Client: The target is an SCP domain-containing protein from Mesangiospermae: MKSAVLTFTCMVGLLAHLHVVQAIDTPEKWVKLHNDVRAKVGVGPLRWNRTLENYAKNYAIKRSGDCELIHSHGPYGENIYWGQGEGVTDAAAAMRCWVDEEIDYYDYNANTCIDGKDCLHYTQIIWKNTVQVGCGMAQCTTVANKVFISCNYYPPGNFVGQRPY

The starting design is an 85-residue minibinder: MNPPEKNMDFIKRLKAILKNGDGDVKEFIRDVKELIENGNLTYQILESLKYESEEALDEIEEKGLDENDPKIKKAIEAAEEILEI

Co-folded model of the target and the binder:
């Protein structure tokens, strides 16, 4: 009677916890998201790099106190993002922001961003000579359900006047 | 290749001019423009130089620093030149 109800409740809570843990973004997921975009423009694949991953994780933790979109100003290419709420706190959301929101604003023939829009997150992702990526995320400490995400790239892209491909 | 490492040196050079008046502004600006012309400056580092320049100008205004001070004149000159790139 009462024991059966308690047992059922415990199992439901455990399954919900396990499901949440399994939703984290893996290096393989990040690499696939990048390489699907790169393949569309005919540039070679990126591979994961743990030095870049650790750099990105450490920086996301540093920013988690304010989650301001401020670059680390280090030697790597860098894409940063924050998302707050359901469906916008993961790798796929960051990639939609960096790619889907920007791809139409990169004019390949002119090699420029158009209509006053940023396109440099996208051009870094498809930068032909970039060969490595590493990413990290941290929960913001002052706002619930908000994350800071950083990806770092080596060699860096987005040299002024150079083409991504 | 070490363009990114050279780029980090430019942030340090700008900070030295902005905070201490250390360095030649004309030489610095020429060197930045040369990196751009040769395709050796990233947009990320250029944005960092502009950020430091804006912060310096804001500090000078907020604190009412003496714009006739030679160090402050150098900081203003460097910051305004960078922001125009």
């Amino acid at each position: 009677m009462k024991s059966a109800v308690l047992t059922f409740t415990c199992m439901v809570g455990l399954l919900a916890h396990l499901h949440v843990v399994q939703a984290i973004d893996t290096p393989e997921k990040w690499v696939k998201l990048h390489n699907d975009v790169r393949a569309k423009v005919g540039v070679g694949p990126l591979r994961w790099n743990r030095t870049l991953e650790n750099y990105a994780k450490n920086y996301a933790i540093k920013r988690s106190g304010d989650c301001e979109l401020i670059h680390s100003h280090g030697p790597y290419g860098e894409n940063i993002y924050w998302g707050q709420g359901e469906g916008v706190t993961d790798a796929a959301a960051a990639m939609r922001c960096w790619v889907d929101e920007e791809i139409d604003y990169y004019d390949y023939n002119a090699n420029t961003c158009i209509d006053g829009k940023d396109c440099l997150h996208y051009t870094q992702i498809i930068w032909k000579n970039t060969v490595q990526v590493g990413c990290g995320m941290a929960q913001c400490t002052t706002v619930a359900n908000k994350v800071f995400i950083s990806c770092n790239y080596y060699p860096p892209g987005n040299f002024v006047g150079q083409r991504p491909y | 290749m070490n363009p990114p490492e050279k780029n980090m040196d430019f942030i340090k050079r700008l900070k030295a001019i902005l905070k201490n008046g250390d360095g030649d502004v004309k030489e610095f600006i020429r060197d930045v423009k040369e990196l751009i012309e040769n395709g050796n400056l990233t947009y990320q580092i250029l944005e960092s130089l502009k950020y430091e320049s804006e912060e310096a100008l804001d500090e000078i205004e907020e604190k009412g620093l003496d714009e006739n001070d030679p160090k402050i004149k150098k900081a203003i000159e460097a910051a305004e030149e960078i922001l125009e790139i």

Where do they meet?

Consultant: Mostly along two target loops, Leu69 to Tyr76 and Pro156 to Gln162, with target Leu120 nearby. The binder presents helices 1 and 3, the end of helix 2, and a loop that hydrogen-bonds through its backbone. All structures and outcomes here are computed, so any verdict on binding is a prediction rather than a measurement.

Client: Take the binder mutations Pro4Ile, Asn40Glu and Gln44Thr. Pro4 rests on target Pro75 and Pro156, Asn40 grazes target Phe159, and Gln44 hydrogen-bonds to the backbone of target Tyr76 and Glu78. What happens?

Consultant: The calculation favors this variant, making it the reference, the best design so far and the basis for further mutations. Ile4 and Glu40 keep their predecessors' contacts, Thr44 trades the hydrogen bonds for packing on target His71, and binder Pro3 leaves target Phe159. Isoleucine may suit the nonpolar proline rings, but no single mutation can be credited.

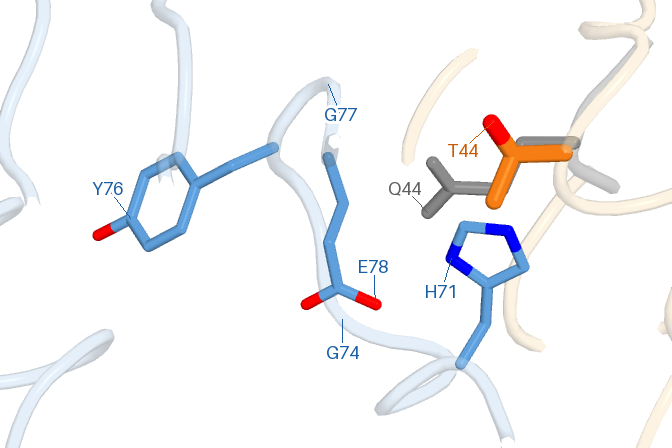
Gln44Thr, with the old side chain gray, the new one orange, and target residues including His71, Tyr76 and Glu78 blue. Here and below, any dashes link polar atoms that lie close in one sampled model; the discussion ignores those that don't recur across predictions.

Client: What about Ile4Trp, Ile36Gln and Tyr43Thr? Ile4 covers those prolines and Ile36 brushes target Val160. Tyr43 lies against target Leu120, Asn158, Phe159 and Val160, its backbone bonded to that of Asn158.

Consultant: They are strongly disfavored, and no reliable complex emerges. Crowding by tryptophan or loss of the tyrosine ring could contribute, but there are no contacts to check.

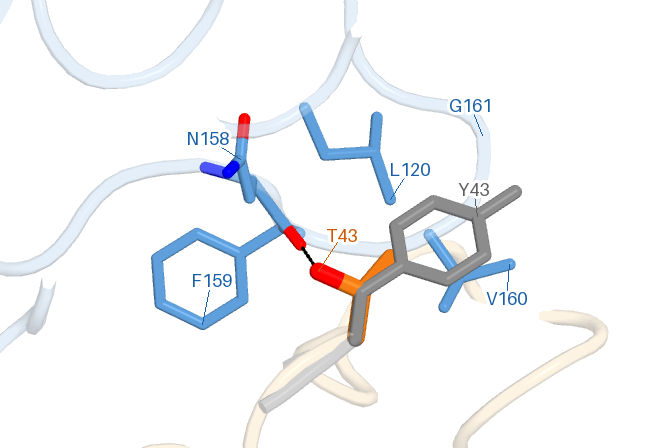
Tyr43Thr beside target Leu120, Asn158, Phe159 and Val160.

Client: And Tyr51Arg alone? Tyr51, on helix 3, only skims target Ile70.

Consultant: Arginine is favored and joins the reference. It hydrogen-bonds to the backbone of target Leu69, probably because its long side chain can bring a donor to a carbonyl there.

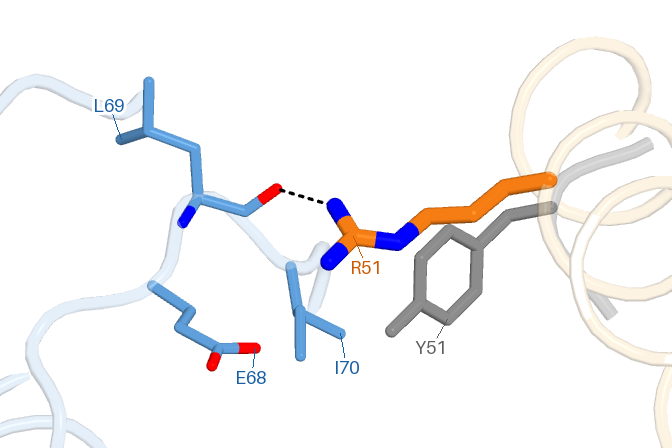
Tyr51Arg near target Glu68, Leu69 and Ile70.

Client: How do Glu40Asp, Ser48Met and Arg51Lys fare? Glu40 grazes target Phe159, Ser48 touches and hydrogen-bonds to target His73, and Arg51 bonds to target Leu69.

Consultant: The calculation heavily disfavors them. Asp40 still grazes and Met48 still packs, but the hydrogen bonds from 48 and 51 disappear, and binder Ile11 loses target His73. A looser hold on that loop is the likely cost.

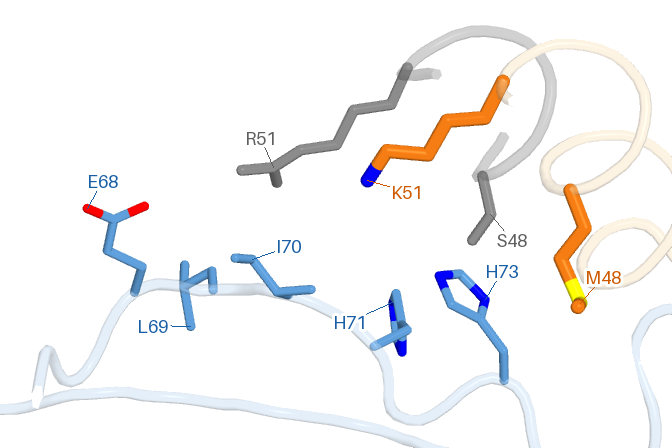
Ser48Met and Arg51Lys with target Leu69, His71 and His73.

Client: Consider Met8Tyr, Leu41Tyr and Ser48Gln. Met8 sits on target Gly74 and Pro75, Leu41 pairs its backbone with target Val160, and Ser48 bonds to target His73.

Consultant: This variant is strongly disfavored and cannot be placed with confidence. All three side chains grow, so crowding is plausible.

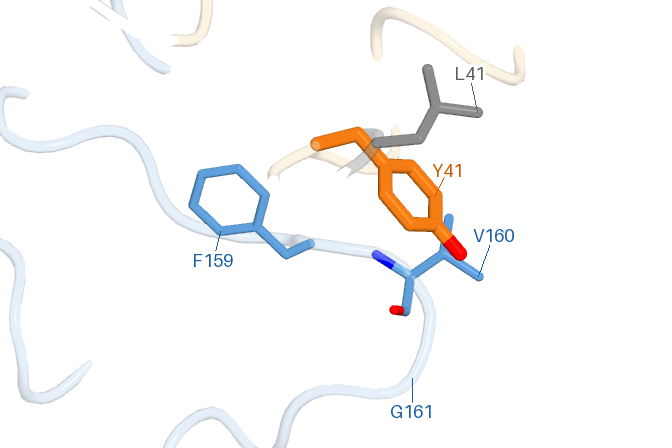
Leu41Tyr, laid onto the earlier design's pose, by target Phe159, Val160 and Gly161.

Client: What of Met8Ala, Ile36Tyr and Leu41Arg? Met8 covers target Gly74 and Pro75, while Ile36 brushes target Val160 and Leu41 bonds to its backbone.

Consultant: They are disfavored by a wide margin, with no dependable pose. Alanine may give up useful packing, and the other two may disturb the binder loop.

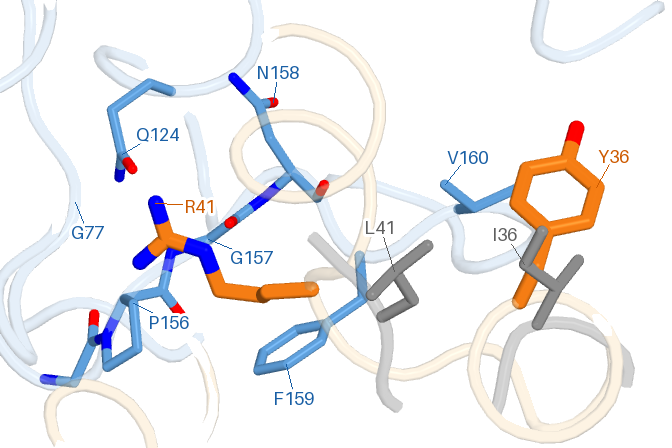
Leu41Arg and Ile36Tyr, overlaid on the earlier design's pose, near target Pro156, Phe159 and Val160.

Client: Suppose we take Glu47Met, Arg51Tyr and Ala78Val. Glu47 just reaches target Leu120, Arg51 bonds to target Leu69, and Ala78, on helix 4, has no stable target contact.

Consultant: The calculation strongly disfavors that. Met47 and Val78 make no lasting contact, Tyr51 only skims target Val5 and His73, and binder Tyr43 loses target Phe159. Undoing the favored arginine probably explains part of the drop.

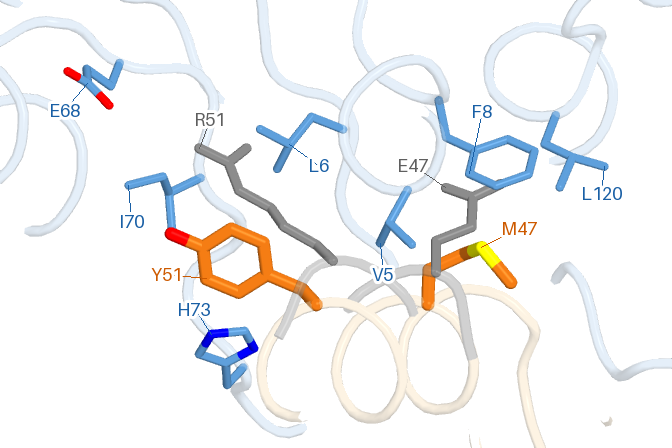
Arg51Tyr and Glu47Met with target Val5, Ile70, His73 and Leu120.

Client: And Met8His, Tyr43Thr and Arg51Gln? On the target, the old residues meet Gly74 and Pro75, the patch around Leu120 and Asn158, and Leu69, respectively.

Consultant: These are also heavily disfavored. His8 and Thr43 gain hydrogen bonds to the target backbone at Gly74 and Asn158, but both pack less widely, and Gln51 finds no steady partner. Added hydrogen bonds apparently need not repay lost contacts.

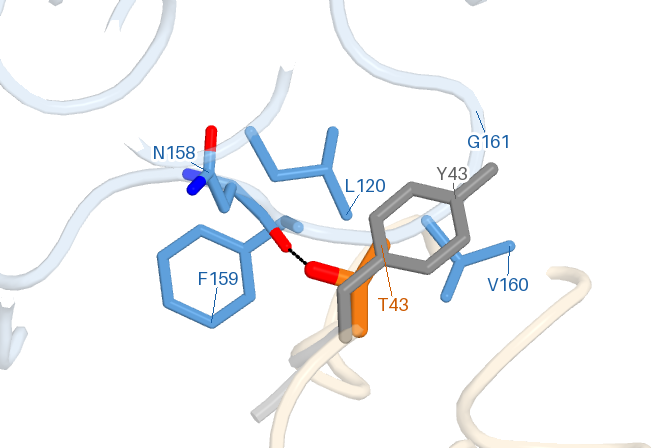
Tyr43Thr among target Leu120, Asn158 and Val160.

Client: What does Glu40Asp do alone, given that Glu40 hardly meets target Phe159?

Consultant: The calculation is essentially indifferent, so Glu40 stays. Aspartate makes the same faint contact, which suggests that Ser48Met, Arg51Lys or both caused the drop when they accompanied it.

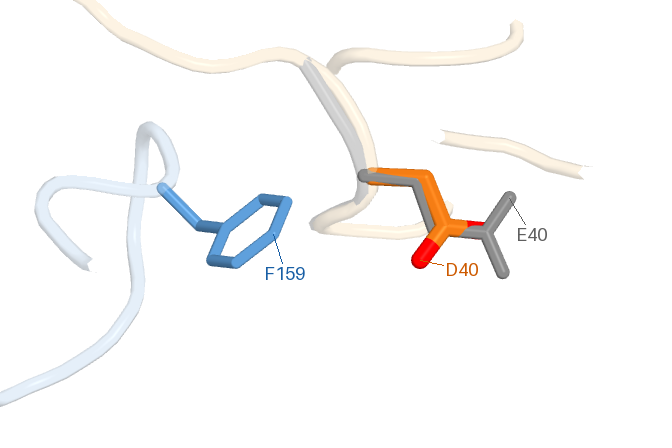
Glu40Asp beside target Phe159.

Client: How about Met8Tyr, Thr42Gln and Glu47Val? Met8 lies on target Gly74 and Pro75, Thr42 on target Phe159, and Glu47 grazes target Leu120.

Consultant: The combination is strongly disfavored. Tyr8 adds target His73 and Gln42 adds target Pro156, while Val47 has no stable contact. These contacts do not explain so large a loss.

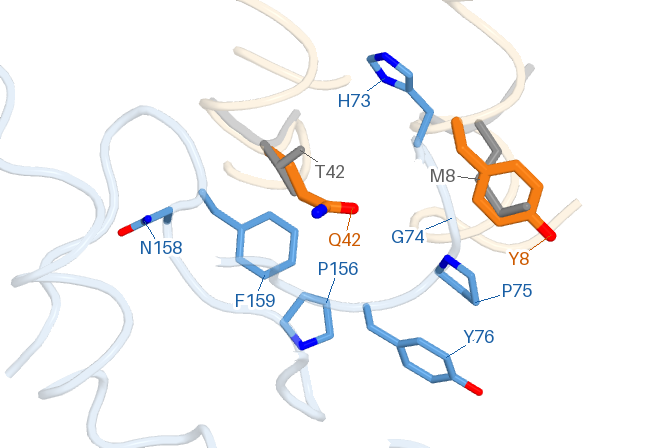
Thr42Gln and Met8Tyr with target His73, Pro75, Pro156 and Phe159.

Client: Take Ile4Met, Leu41Ser and Arg51Leu. Ile4 rests on the target prolines, and Leu41 and Arg51 bond to the target backbone at Val160 and Leu69.

Consultant: The calculation disfavors them sharply and gives no trustworthy pose. Leucine cannot make arginine's side-chain hydrogen bond, and serine may support the binder loop less well.

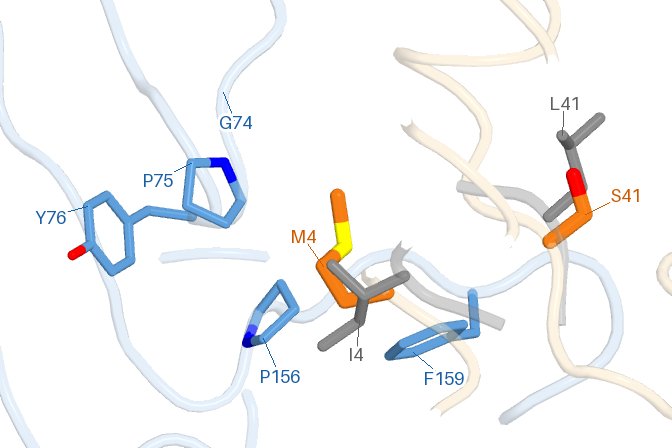
Ile4Met and Leu41Ser near target Pro75, Pro156 and Phe159.

Client: What follows from Tyr43His, Thr44Asn and Glu52Leu? Tyr43 covers the target's Leu120 patch, Thr44 touches target His71, and Glu52 has no steady target partner.

Consultant: The result is about even, and the reference stands. His43 keeps tyrosine's contacts except target Phe159, Asn44 keeps target His71 and adds a bond to the backbone of target Glu78, and Leu52 stays unengaged. Another ring seems tolerable at 43, though gains and losses could be cancelling.

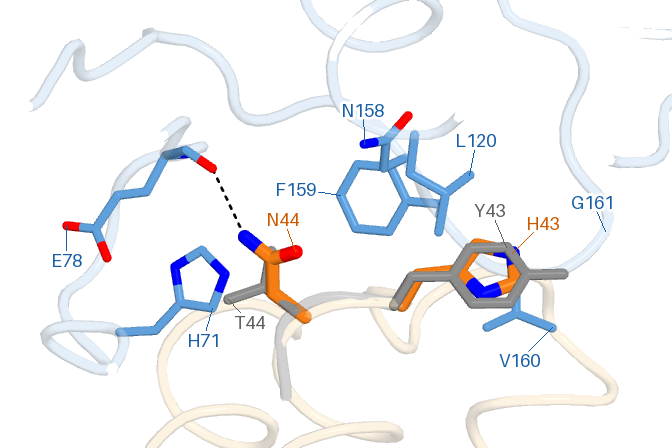
Tyr43His and Thr44Asn with target His71, Glu78, Leu120 and Asn158.

Client: And Arg51Glu, Glu52Leu and Ile82Val? Arg51 bonds to target Leu69, while neither Glu52 nor Ile82, on helix 4, steadily touches the target.

Consultant: This variant is favored by the calculation, and all three mutations enter the reference. Glu51 lies against target Ile70 and His71, hydrogen-bonding to the His71 backbone and to target His73. Leu52 also meets His73, while Val82 remains unengaged. Binder Ile4, Ile36 and Thr42 gain packing on target Tyr154, Val160 and Pro156, respectively, although binder Tyr43 loses target Phe159 and Ser48 loses its hydrogen bond. Fuller engagement of the histidines is a plausible reason. Leu52 makes no steady contact in the variant retaining Arg51, so the two positions may cooperate.

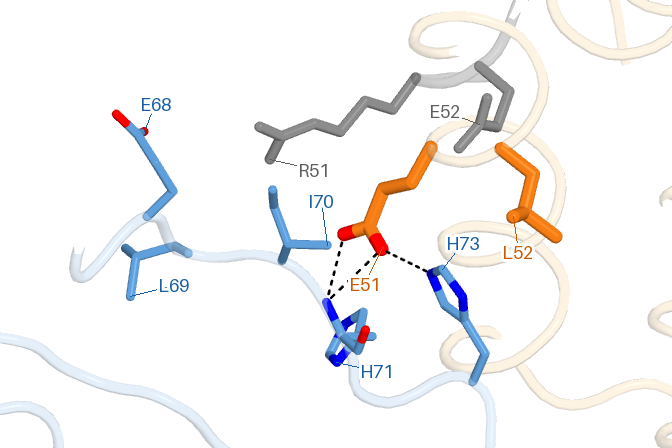
Arg51Glu and Glu52Leu beside target Leu69, Ile70, His71 and His73.

Client: Consider Ile11Leu, Gly39Val and Leu52Gln. Ile11 brushes target His73, Leu52 rests on it, and the Gly39 backbone bonds to target Gln162.

Consultant: They are heavily disfavored, leaving no reliable complex. Glycine permits backbone angles that valine resists, so the binder loop may be distorted, though the changes near target His73 could also matter.

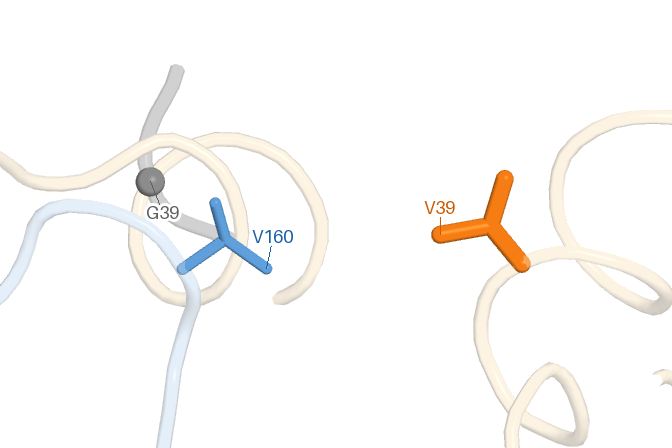
Gly39Val, laid onto the earlier design's pose, near target Val160.

Client: What about Glu40Met, Tyr43Glu and Glu51Leu? Glu40 grazes target Phe159, Tyr43 covers target Leu120, Asn158 and Val160, and Glu51 engages target Ile70, His71 and His73.

Consultant: The calculation disfavors them. Met40 settles on target Phe159, Glu43 keeps tyrosine's partners and binder Ser48 regains its hydrogen bond, but Leu51 disengages. Binder Glu47 also loses a bond to target His71, and Ile4 and Ile36 lose their added packing. The missing polar contacts at the histidines probably contribute.

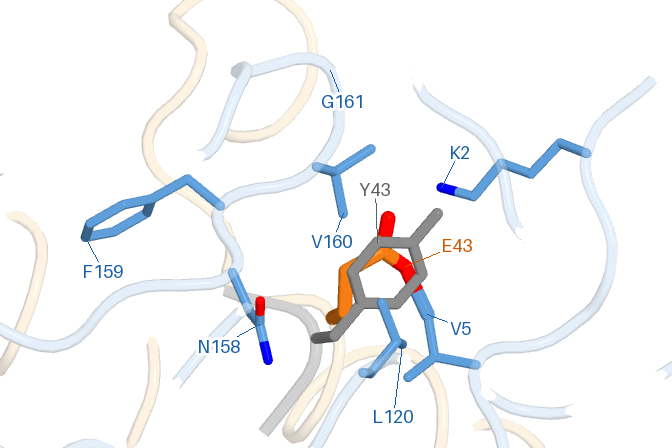
Tyr43Glu with target Leu120, Asn158, Phe159 and Val160.

Client: And Glu40Leu alone, where Glu40 lightly touches target Phe159?

Consultant: It is neither favored nor disfavored to any clear degree, so the reference is unchanged. Leucine touches just as lightly, suggesting that this side chain contributes little.

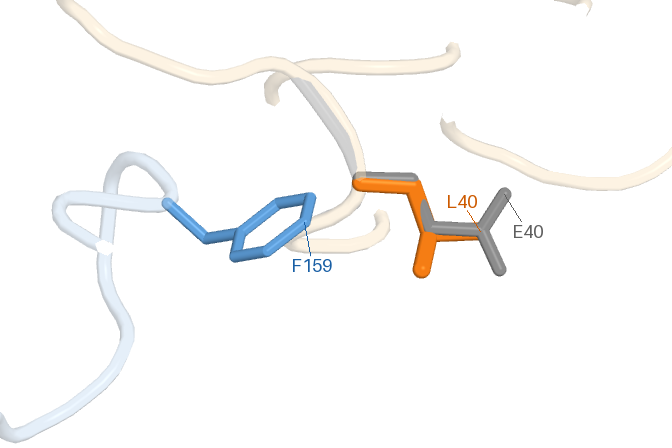
Glu40Leu beside target Phe159.

Client: Which design comes out best overall?

Consultant: The one carrying Pro4Ile, Asn40Glu, Gln44Thr, Tyr51Glu, Glu52Leu and Ile82Val. It is strongly favored over the start and has a confidently predicted interface: MNPIEKNMDFIKRLKAILKNGDGDVKEFIRDVKELIENGELTYTILESLKELSEEALDEIEEKGLDENDPKIKKAIEAAEEVLEI

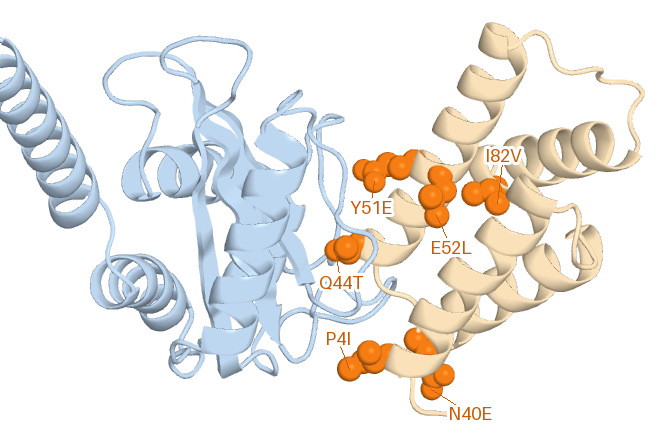
The whole final complex, with the target pale blue, the binder pale orange, and side chains that differ from the start as orange spheres.

Client: So what does this target want from a binder?

Consultant: The predictions favor engaging both target loops. Around target His71 and His73, they favor hydrogen-bonding glutamates at binder 47 and 51, with compact Thr44 and Ser48 and nonpolar Leu52 packing alongside. Charge alone does not seem to govern 51, since arginine and glutamate both appear in favored variants and both reach the target backbone. Nonpolar Ile4 and Met8 cover the surface around target Pro75.

At the other target loop, the favored designs keep backbone hydrogen bonds from binder Gly39, Leu41 and Tyr43 to target Gln162, Val160 and Asn158. Binder Ile36 and Thr42 add packing, and a ring at 43 lies against target Leu120. Position 40 tolerates aspartate or leucine.

The predictions argue against variants that leave 51 without a hydrogen bond, replace Met8, Gly39 or Leu41, enlarge Ser48, or remove the ring at 43. Most of those warnings rest on combined mutations, so each is less certain on its own.